An arginine near the C-terminus of the target, integration host factor subunit alpha, stood out among the largely hydrophobic residues of its binding site. The starting design, a three-helix minibinder of 91 residues, met it with a salt bridge, hydrogen bonding and a methionine laid alongside. All structures and binding effects described here came from computation rather than measurement.

Target sequence: MAELQTLTRADLCEAVLEEVGLSRQECSSLVERTLELIVESLEQGQTVKLSGFGVFQVREKSARMGRNPKTGEPAAINPRRVISFRASQIMKSRVHGATNGA

Starting binder sequence: PTPEQREKLERLARALLGMILRKVHEEAKRRGIKSHEVIDDMAIQGLAETFLIFVPMAKELYGASPEEALEIASKAMDEQLPKFVEALRAD

Structure prediction before any mutation:
């Protein structure tokens, strides 16, 4: 099963420390706040459009819990949100052009 | 943002995009992935997640608008994609 690559909190903190020059505690706070803002935007059901890049959209999978916690099979399924990303054609062309243009 | 702050945002964008593209390359290598199509999709996904992070980070740091943050990140991508391609070819 393929695992998506992401930047970790440590990666983000390292980059901010090196390029912006905040203290480690300031970097950690910035990263935490940034992630909170992303979650807040997505929880509001907003489509996040990044011009020239693509669109992030939250789809709410009413997981249904499946049954509900009271049936003795509380699927312990929190409501799930699935983030989908649709890359713009411009973005796709830039990446494909770079890797093909050798 | 001031010119100095914009320069820091530009450096930050380059660092983040470089990091994610290195991770994509290392993961493709670790898993033996040779397909250009698969590697491109991995890169697109990593870049997408990084832009999603960079835009609010630029606003929190220096009040950059989403448009300005995207312009900075897009320029950094133009600088970082060739390095990614060079790394892929060296394998």

The first mutant changed binder phenylalanine 51 to isoleucine, on helix 2, where the ring had rested against target Phe53. The predicted effect on binding was favorable, and this became the current lead. Isoleucine kept that contact, while binder Glu49 and Glu60 reached target Phe56 and Leu30, respectively. The smaller hydrophobic side chain may have let the helix settle closer.

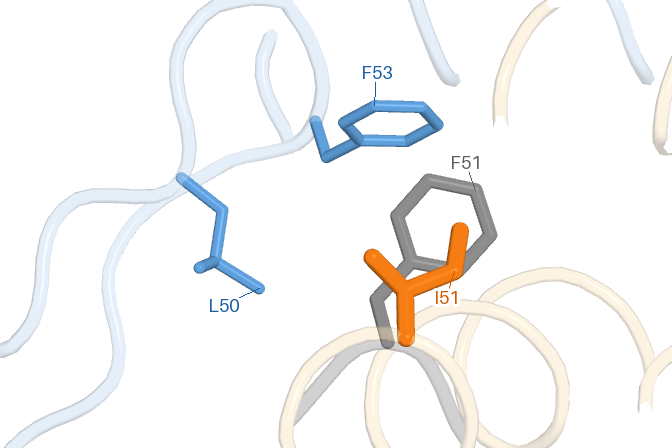
Phenylalanine 51 to isoleucine, with the old side chain gray, the new one orange, and target Leu50 and Phe53 blue. Each close-up shows one of several predicted models, with close polar atoms joined by dashes; the description keeps to bonds found in a majority of the models.

The second mutant combined glutamate 60 to leucine on helix 2 with valine 85 to alanine on helix 3. The glutamate had touched target Leu30 and Leu37 and formed a salt bridge with Arg33; the valine had met target Ala98 and Thr99. When both mutations entered the current lead, predicted binding improved, and both were carried forward. Leu60 lay against target Leu30, Arg33, Thr34 and Leu37, while Ala85 only grazed its neighbors. Leucine plausibly suited that mostly nonpolar patch better than a charge, although neither mutation was tested alone.

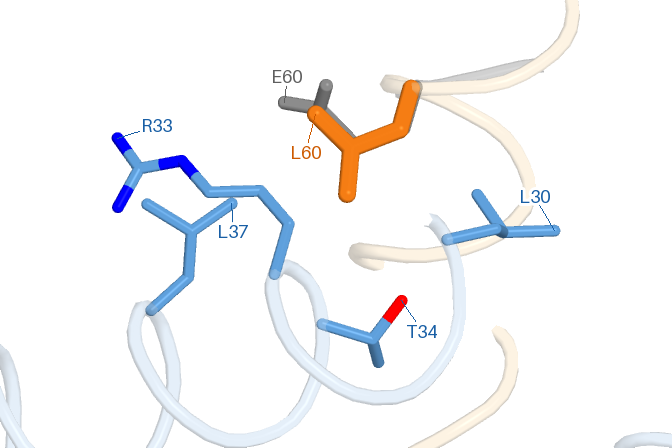
Glutamate 60 to leucine, beside target Leu30, Arg33, Thr34 and Leu37.

Glutamate 26 to lysine, on helix 1, came with threonine 50 to alanine, on helix 2. The glutamate had no lasting contact with the target, and the threonine had brushed target Leu7. The pair was predicted to leave the binder on par with the current lead, which stayed. Both positions remained marginal, probably explaining the tolerance despite some shifted contacts elsewhere.

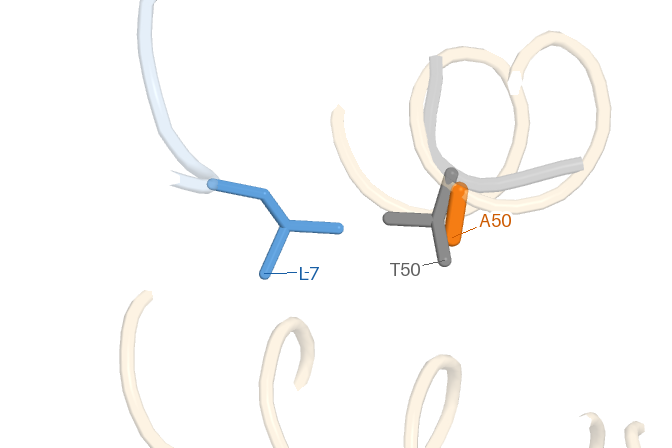
Threonine 50 to alanine, near target Leu7.

Leucine 16 to arginine altered a helix 1 residue nestled against target Leu7 and Ala15. Should the binder carry this mutation, its affinity was expected to fall steeply. Arginine reached target Asp11 and kept Ala15, but both it and binder Met19 lost target Leu7. A nearby opposite charge apparently could not repay the lost hydrophobic packing.

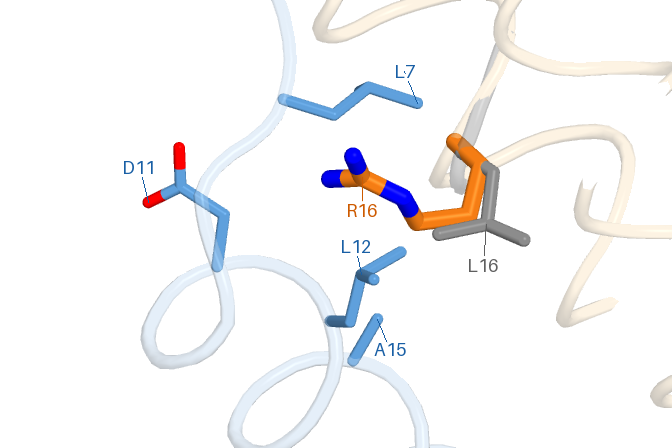
Leucine 16 to arginine, among target Leu7, Asp11, Leu12 and Ala15.

Alanine 85 to serine added a hydroxyl where helix 3 had skimmed target Ala98 and Thr99. The computed outcome was a wash, so the current lead was retained. Serine touched target Ala98 and hydrogen-bonded to its backbone, while binder Asp40 lost packing against target His96. The new bond may merely have replaced one to water.

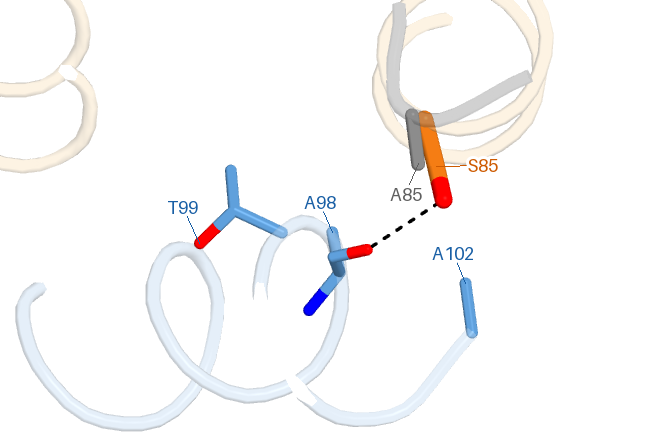
Alanine 85 to serine, with target Ala98, Thr99 and Ala102.

Another helix 3 mutant paired leucine 70 to tyrosine with phenylalanine 84 to leucine. Leu70 had contacted target Leu50, Ser51 and Phe53, and Phe84 had leaned on target Thr99. Modelled engagement faded relative to the current lead. Those contacts all survived, and tyrosine added a hydrogen bond to the backbone of target Lys49, so the contacts did not explain the loss.

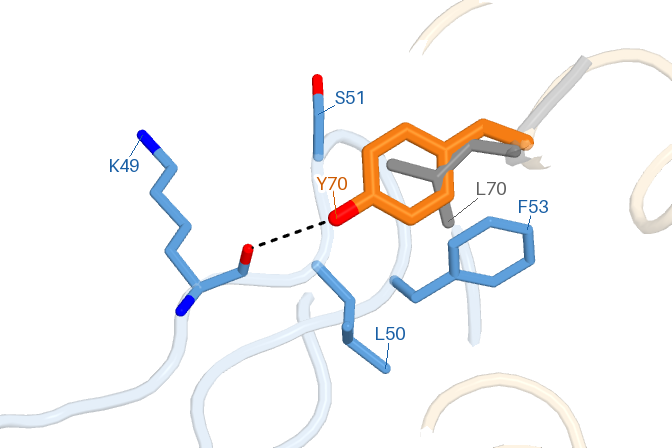
Leucine 70 to tyrosine, alongside target Lys49, Leu50, Ser51 and Phe53.

Arginine 11 to lysine, on helix 1, accompanied leucine 52 to threonine, on helix 2. The arginine had held target Glu19 by a salt bridge and a hydrogen bond to its backbone; the leucine had sat among target Ile38, Val48 and Phe56. The predicted effect on binding was detrimental. Lysine still touched Glu19 but made neither polar link, and threonine retained only Phe56. Shorter reach at either position could have been responsible.

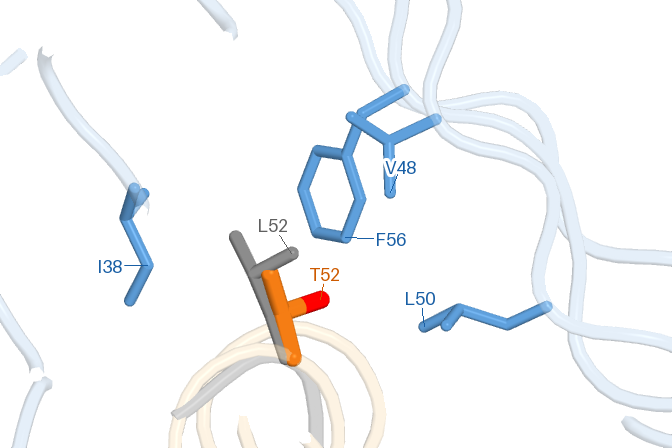
Leucine 52 to threonine, facing target Ile38, Val48, Leu50 and Phe56.

Valine 24 to arginine was tried with threonine 50 to valine. Val24, on helix 1, had rested on target Gln5, and Thr50 had lain at the fringe of target Leu7. With these mutations in the current lead, predicted binding declined sharply, and no reliable bound arrangement emerged. The long arginine might have crowded the target's N-terminal loop, but neither mutation could be singled out.

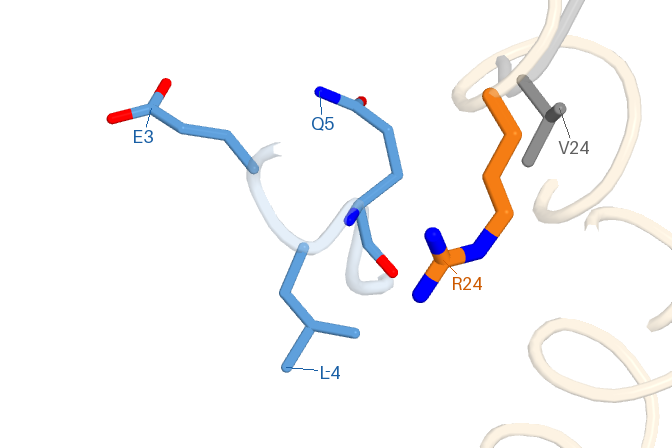
Valine 24 to arginine, laid onto the earlier design's pose near target Glu3, Leu4 and Gln5.

Methionine 77 to serine and aspartate 78 to glutamate changed neighbors on helix 3. The methionine had spanned target Phe53, Met91 and Arg94, and the aspartate had formed a salt bridge with that arginine. In predicted binding, the mutant was inferior to the current lead. Glutamate preserved the bridge, whereas serine scarcely reached Arg94 and lost the other partners. Missing hydrophobic bulk seemed the likelier cause, though it was not isolated.

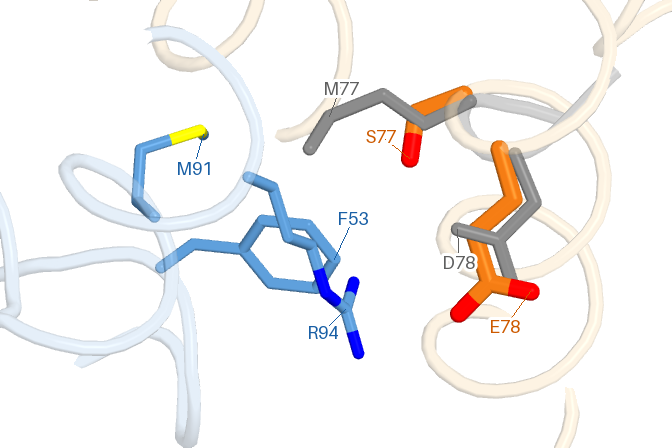
Methionine 77 to serine and aspartate 78 to glutamate, opposite target Phe53, Met91 and Arg94.

Valine 55 to arginine, on helix 2, was coupled with alanine 85 to isoleucine. The valine had made glancing contact with target Leu50, as had the alanine with target Ala98 and Thr99. With both mutations, affinity was expected to drop far below that of the current lead. The binder could not be placed with confidence. A bulky charge beside the target's hydrophobic strand was a plausible cause, since position 85 had previously accommodated a branched side chain.

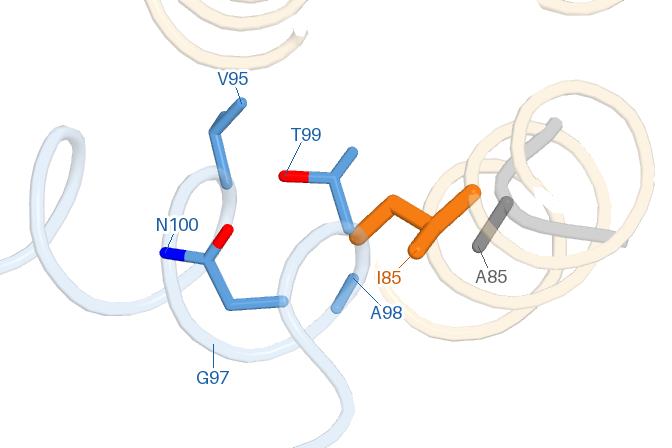
Alanine 85 to isoleucine, superimposed on the earlier design's pose by target Val95, Ala98 and Thr99.

Glutamate 49 to aspartate was combined with alanine 85 to leucine. The glutamate, on helix 2, had touched target Leu4 and Phe56, while the alanine had just reached target Ala98 and Thr99. The computed binding outcome was a wash, and the current lead stood. Aspartate only brushed target Thr6 and Phe56, while leucine settled against Ala98 and Thr99. Either small effects cancelled or neither position mattered much.

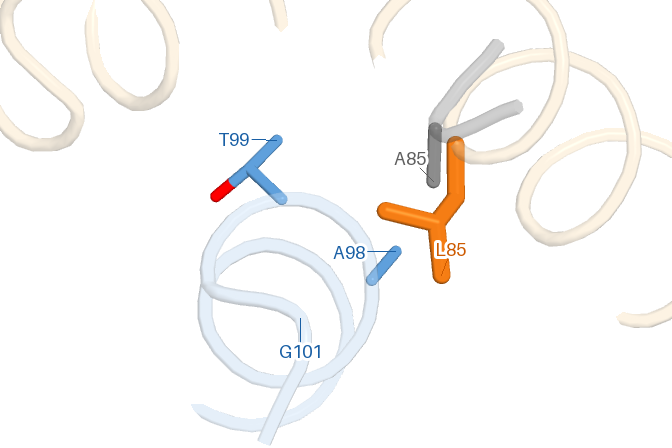
Alanine 85 to leucine, next to target Ala98, Thr99 and Gly101.

The next mutant carried aspartate 40 to glycine and phenylalanine 84 to proline. The aspartate, on helix 2, had contacted target Val95 and hydrogen-bonded to His96 and Thr99; the phenylalanine had also met Thr99. Modelled engagement faded drastically against the current lead. Glycine lost the hydrogen bonds, and proline merely grazed target Gly97. Proline lacks the amide hydrogen that a helix needs and may have distorted helix 3, although this pair alone could not assign the blame.

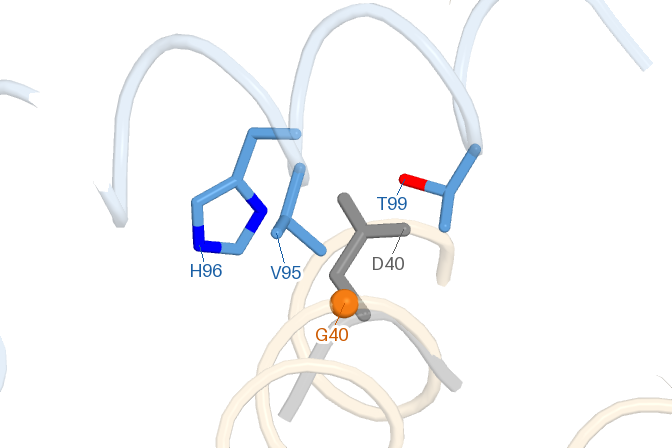
Aspartate 40 to glycine, across from target Val95, His96 and Thr99.

Threonine 50 to tyrosine enlarged a helix 2 residue that had lightly touched target Leu7. The predicted effect on binding was detrimental. Tyrosine found no stable partner on the target. Binder Lys23 and Glu49 gained hydrogen bonds to the backbone of target Thr6, but binder Ile53 parted from target Ile38, and binder Glu27 from target Gln5. Making room for the ring perhaps disturbed the surrounding fit.

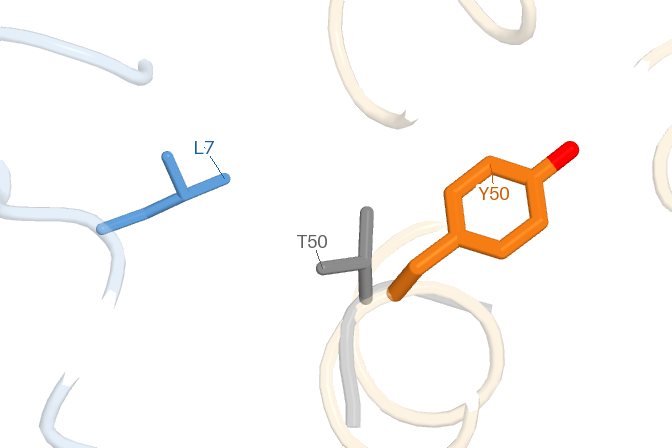
Threonine 50 to tyrosine, shown with target Leu7.

Leucine 16 to glycine removed the helix 1 side chain that had covered target Leu7 and Ala15. When it was introduced into the current lead, predicted binding declined severely. No trustworthy model of the complex resulted, but glycine offers little packing surface and tends to loosen helices. Together with the arginine result, this suggested a need for hydrophobic bulk here.

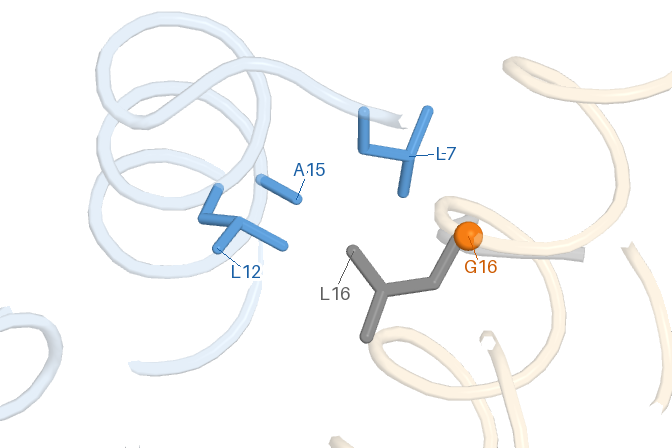
Leucine 16 to glycine, overlaid on the earlier design's pose with target Leu7, Leu12 and Ala15.

Isoleucine 20 to tryptophan, on helix 1, came with alanine 48 to valine, on helix 2. The isoleucine had lain along target Gln5, Thr6 and Leu7, and the alanine against target Phe56 and Phe85. The pair was predicted to make the binder far inferior to the current lead. Its placement on the target was uncertain, leaving no contacts to interpret. Both mutations added volume at occupied sites, and either could have overfilled the interface.

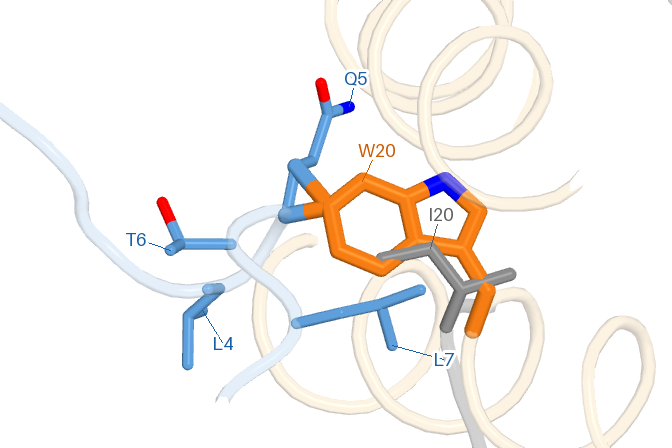
Isoleucine 20 to tryptophan, along target Leu4, Gln5, Thr6 and Leu7.

Aspartate 40 to asparagine neutralized the helix 2 residue that had engaged target Val95, His96 and Thr99. Should the binder carry it, affinity was expected to hold steady, so the current lead remained. Asparagine reproduced both the packing and the hydrogen bonds, suggesting that the negative charge contributed little.

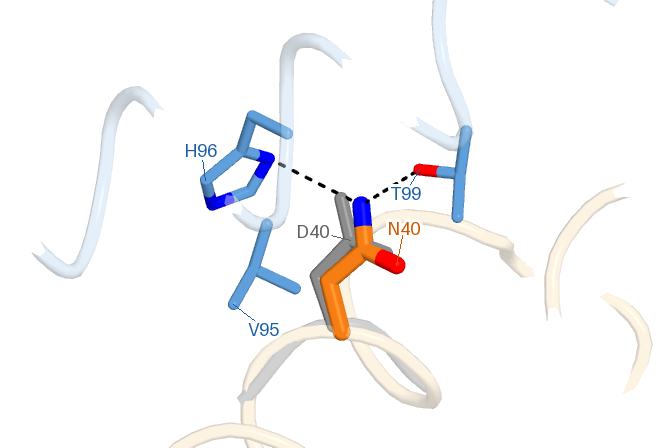
Aspartate 40 to asparagine, beside target Val95, His96 and Thr99.

Glutamate 49 to alanine and proline 56 to threonine both fell on helix 2. The glutamate had contacted target Leu4 and Phe56, and the proline target Thr34, Leu37 and Ile38. The computed binding outcome was a gain, and this mutant became the current lead. Threonine kept the proline's partners, alanine only skimmed target Phe56, and binder Met57 lost target Leu30. These contacts offered no clear explanation. Removing a proline may have relieved helical strain, but the mutations were not separated.

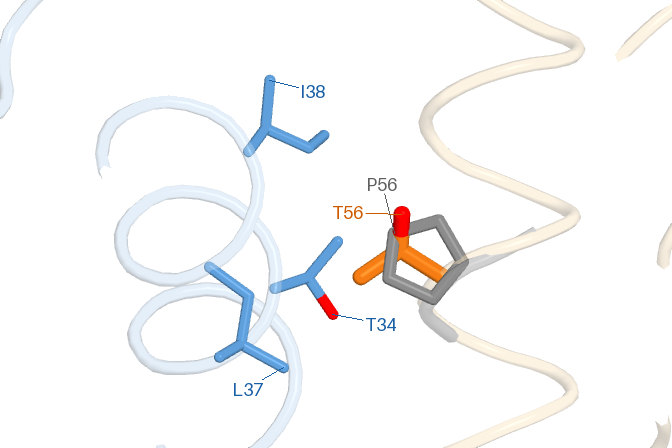
Proline 56 to threonine, against target Thr34, Leu37 and Ile38.

Aspartate 40 to glycine was then paired with aspartate 41 to arginine on helix 2. Asp40 had touched target Val95 and hydrogen-bonded to His96 and Thr99, whereas Asp41 had no persistent partner. Modelled engagement remained steady, and the current lead was kept. Both new residues made only faint contact, but binder His36 gained packing and hydrogen bonds with target Thr99, perhaps in compensation. This tolerance pointed toward proline 84 as the main liability in the earlier mutant containing glycine 40.

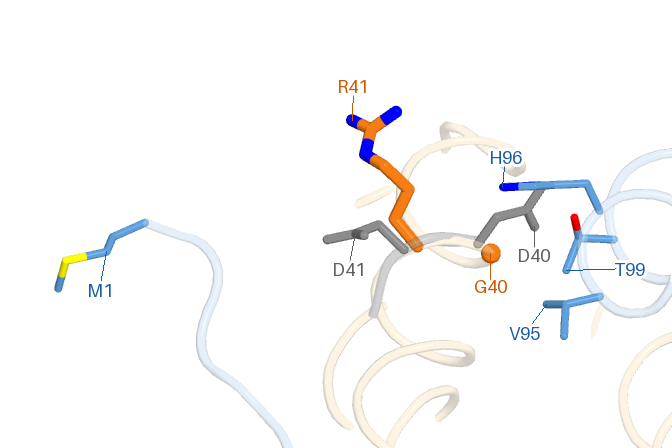
Aspartate 40 to glycine and aspartate 41 to arginine, with target Met1, Val95, His96 and Thr99.

Leucine 52 to lysine was joined by methionine 77 to tryptophan. The leucine had fitted among target Ile38, Leu50 and Phe56, and the methionine among target Phe53, Met91 and Arg94. The predicted effect on binding was strongly detrimental. Lysine lost Leu50, and tryptophan kept the methionine's partners, while binder Leu16 and Ile20 lost contacts with the target's N-terminal loop. A buried charge, an oversized ring, or both may have shifted the binder.

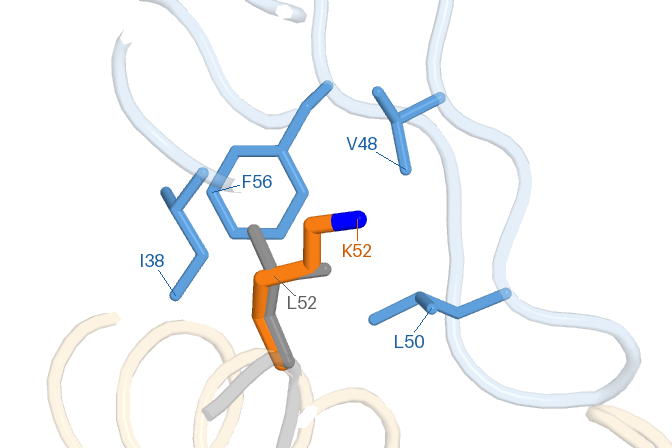
Leucine 52 to lysine, amid target Ile38, Val48, Leu50 and Phe56.

The best design overall carried glutamate 49 to alanine, phenylalanine 51 to isoleucine, proline 56 to threonine, glutamate 60 to leucine and valine 85 to alanine. It was predicted to bind far better than the starting design, with a confidently modelled interface.

Final binder sequence: PTPEQREKLERLARALLGMILRKVHEEAKRRGIKSHEVIDDMAIQGLAATILIFVTMAKLLYGASPEEALEIASKAMDEQLPKFAEALRAD

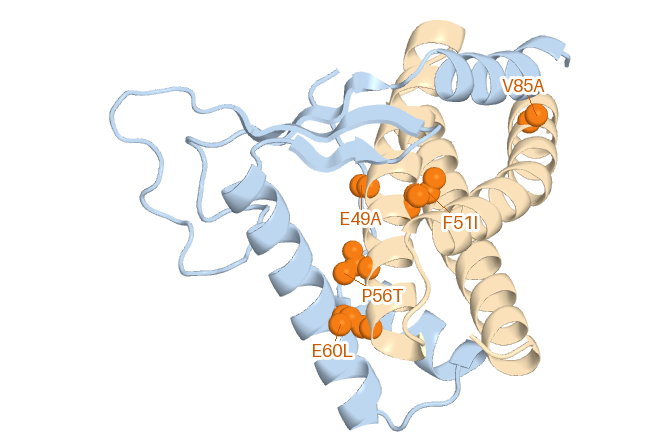
The whole final complex, with the target pale blue, the binder pale orange, and side chains that differ from the start as orange spheres.

The predictions favored a binder that covered the target's hydrophobic surface with medium-sized nonpolar side chains. The clearest evidence, from single mutations, supported binder Leu16 against target Leu7 and Ala15, and isoleucine over phenylalanine at binder position 51 against target Phe53. Paired mutations suggested, less directly, binder Leu52 among target Ile38, Leu50 and Phe56, binder Met77 across target Phe53, Met91 and Arg94, and binder Thr56 and Leu60 along the target helix bearing Thr34 and Leu37.

Around this core, the favored design kept salt bridges that included binder Arg11 to target Glu19 and binder Asp78 to target Arg94. Binder position 40 needed no charge, and position 85 accepted alanine, serine or, in a pair, leucine. The predictions disfavored arginine or glycine at binder position 16 and tyrosine at 50. With the caution due to paired mutations, they also argued against proline within the helices, positive charges at 24, 52 or 55, added bulk at 20 or 48, and small polar replacements at 52 or 77. An extra hydrogen bond did not by itself improve predicted binding, and preserving well-fitted hydrophobic packing was the safer course.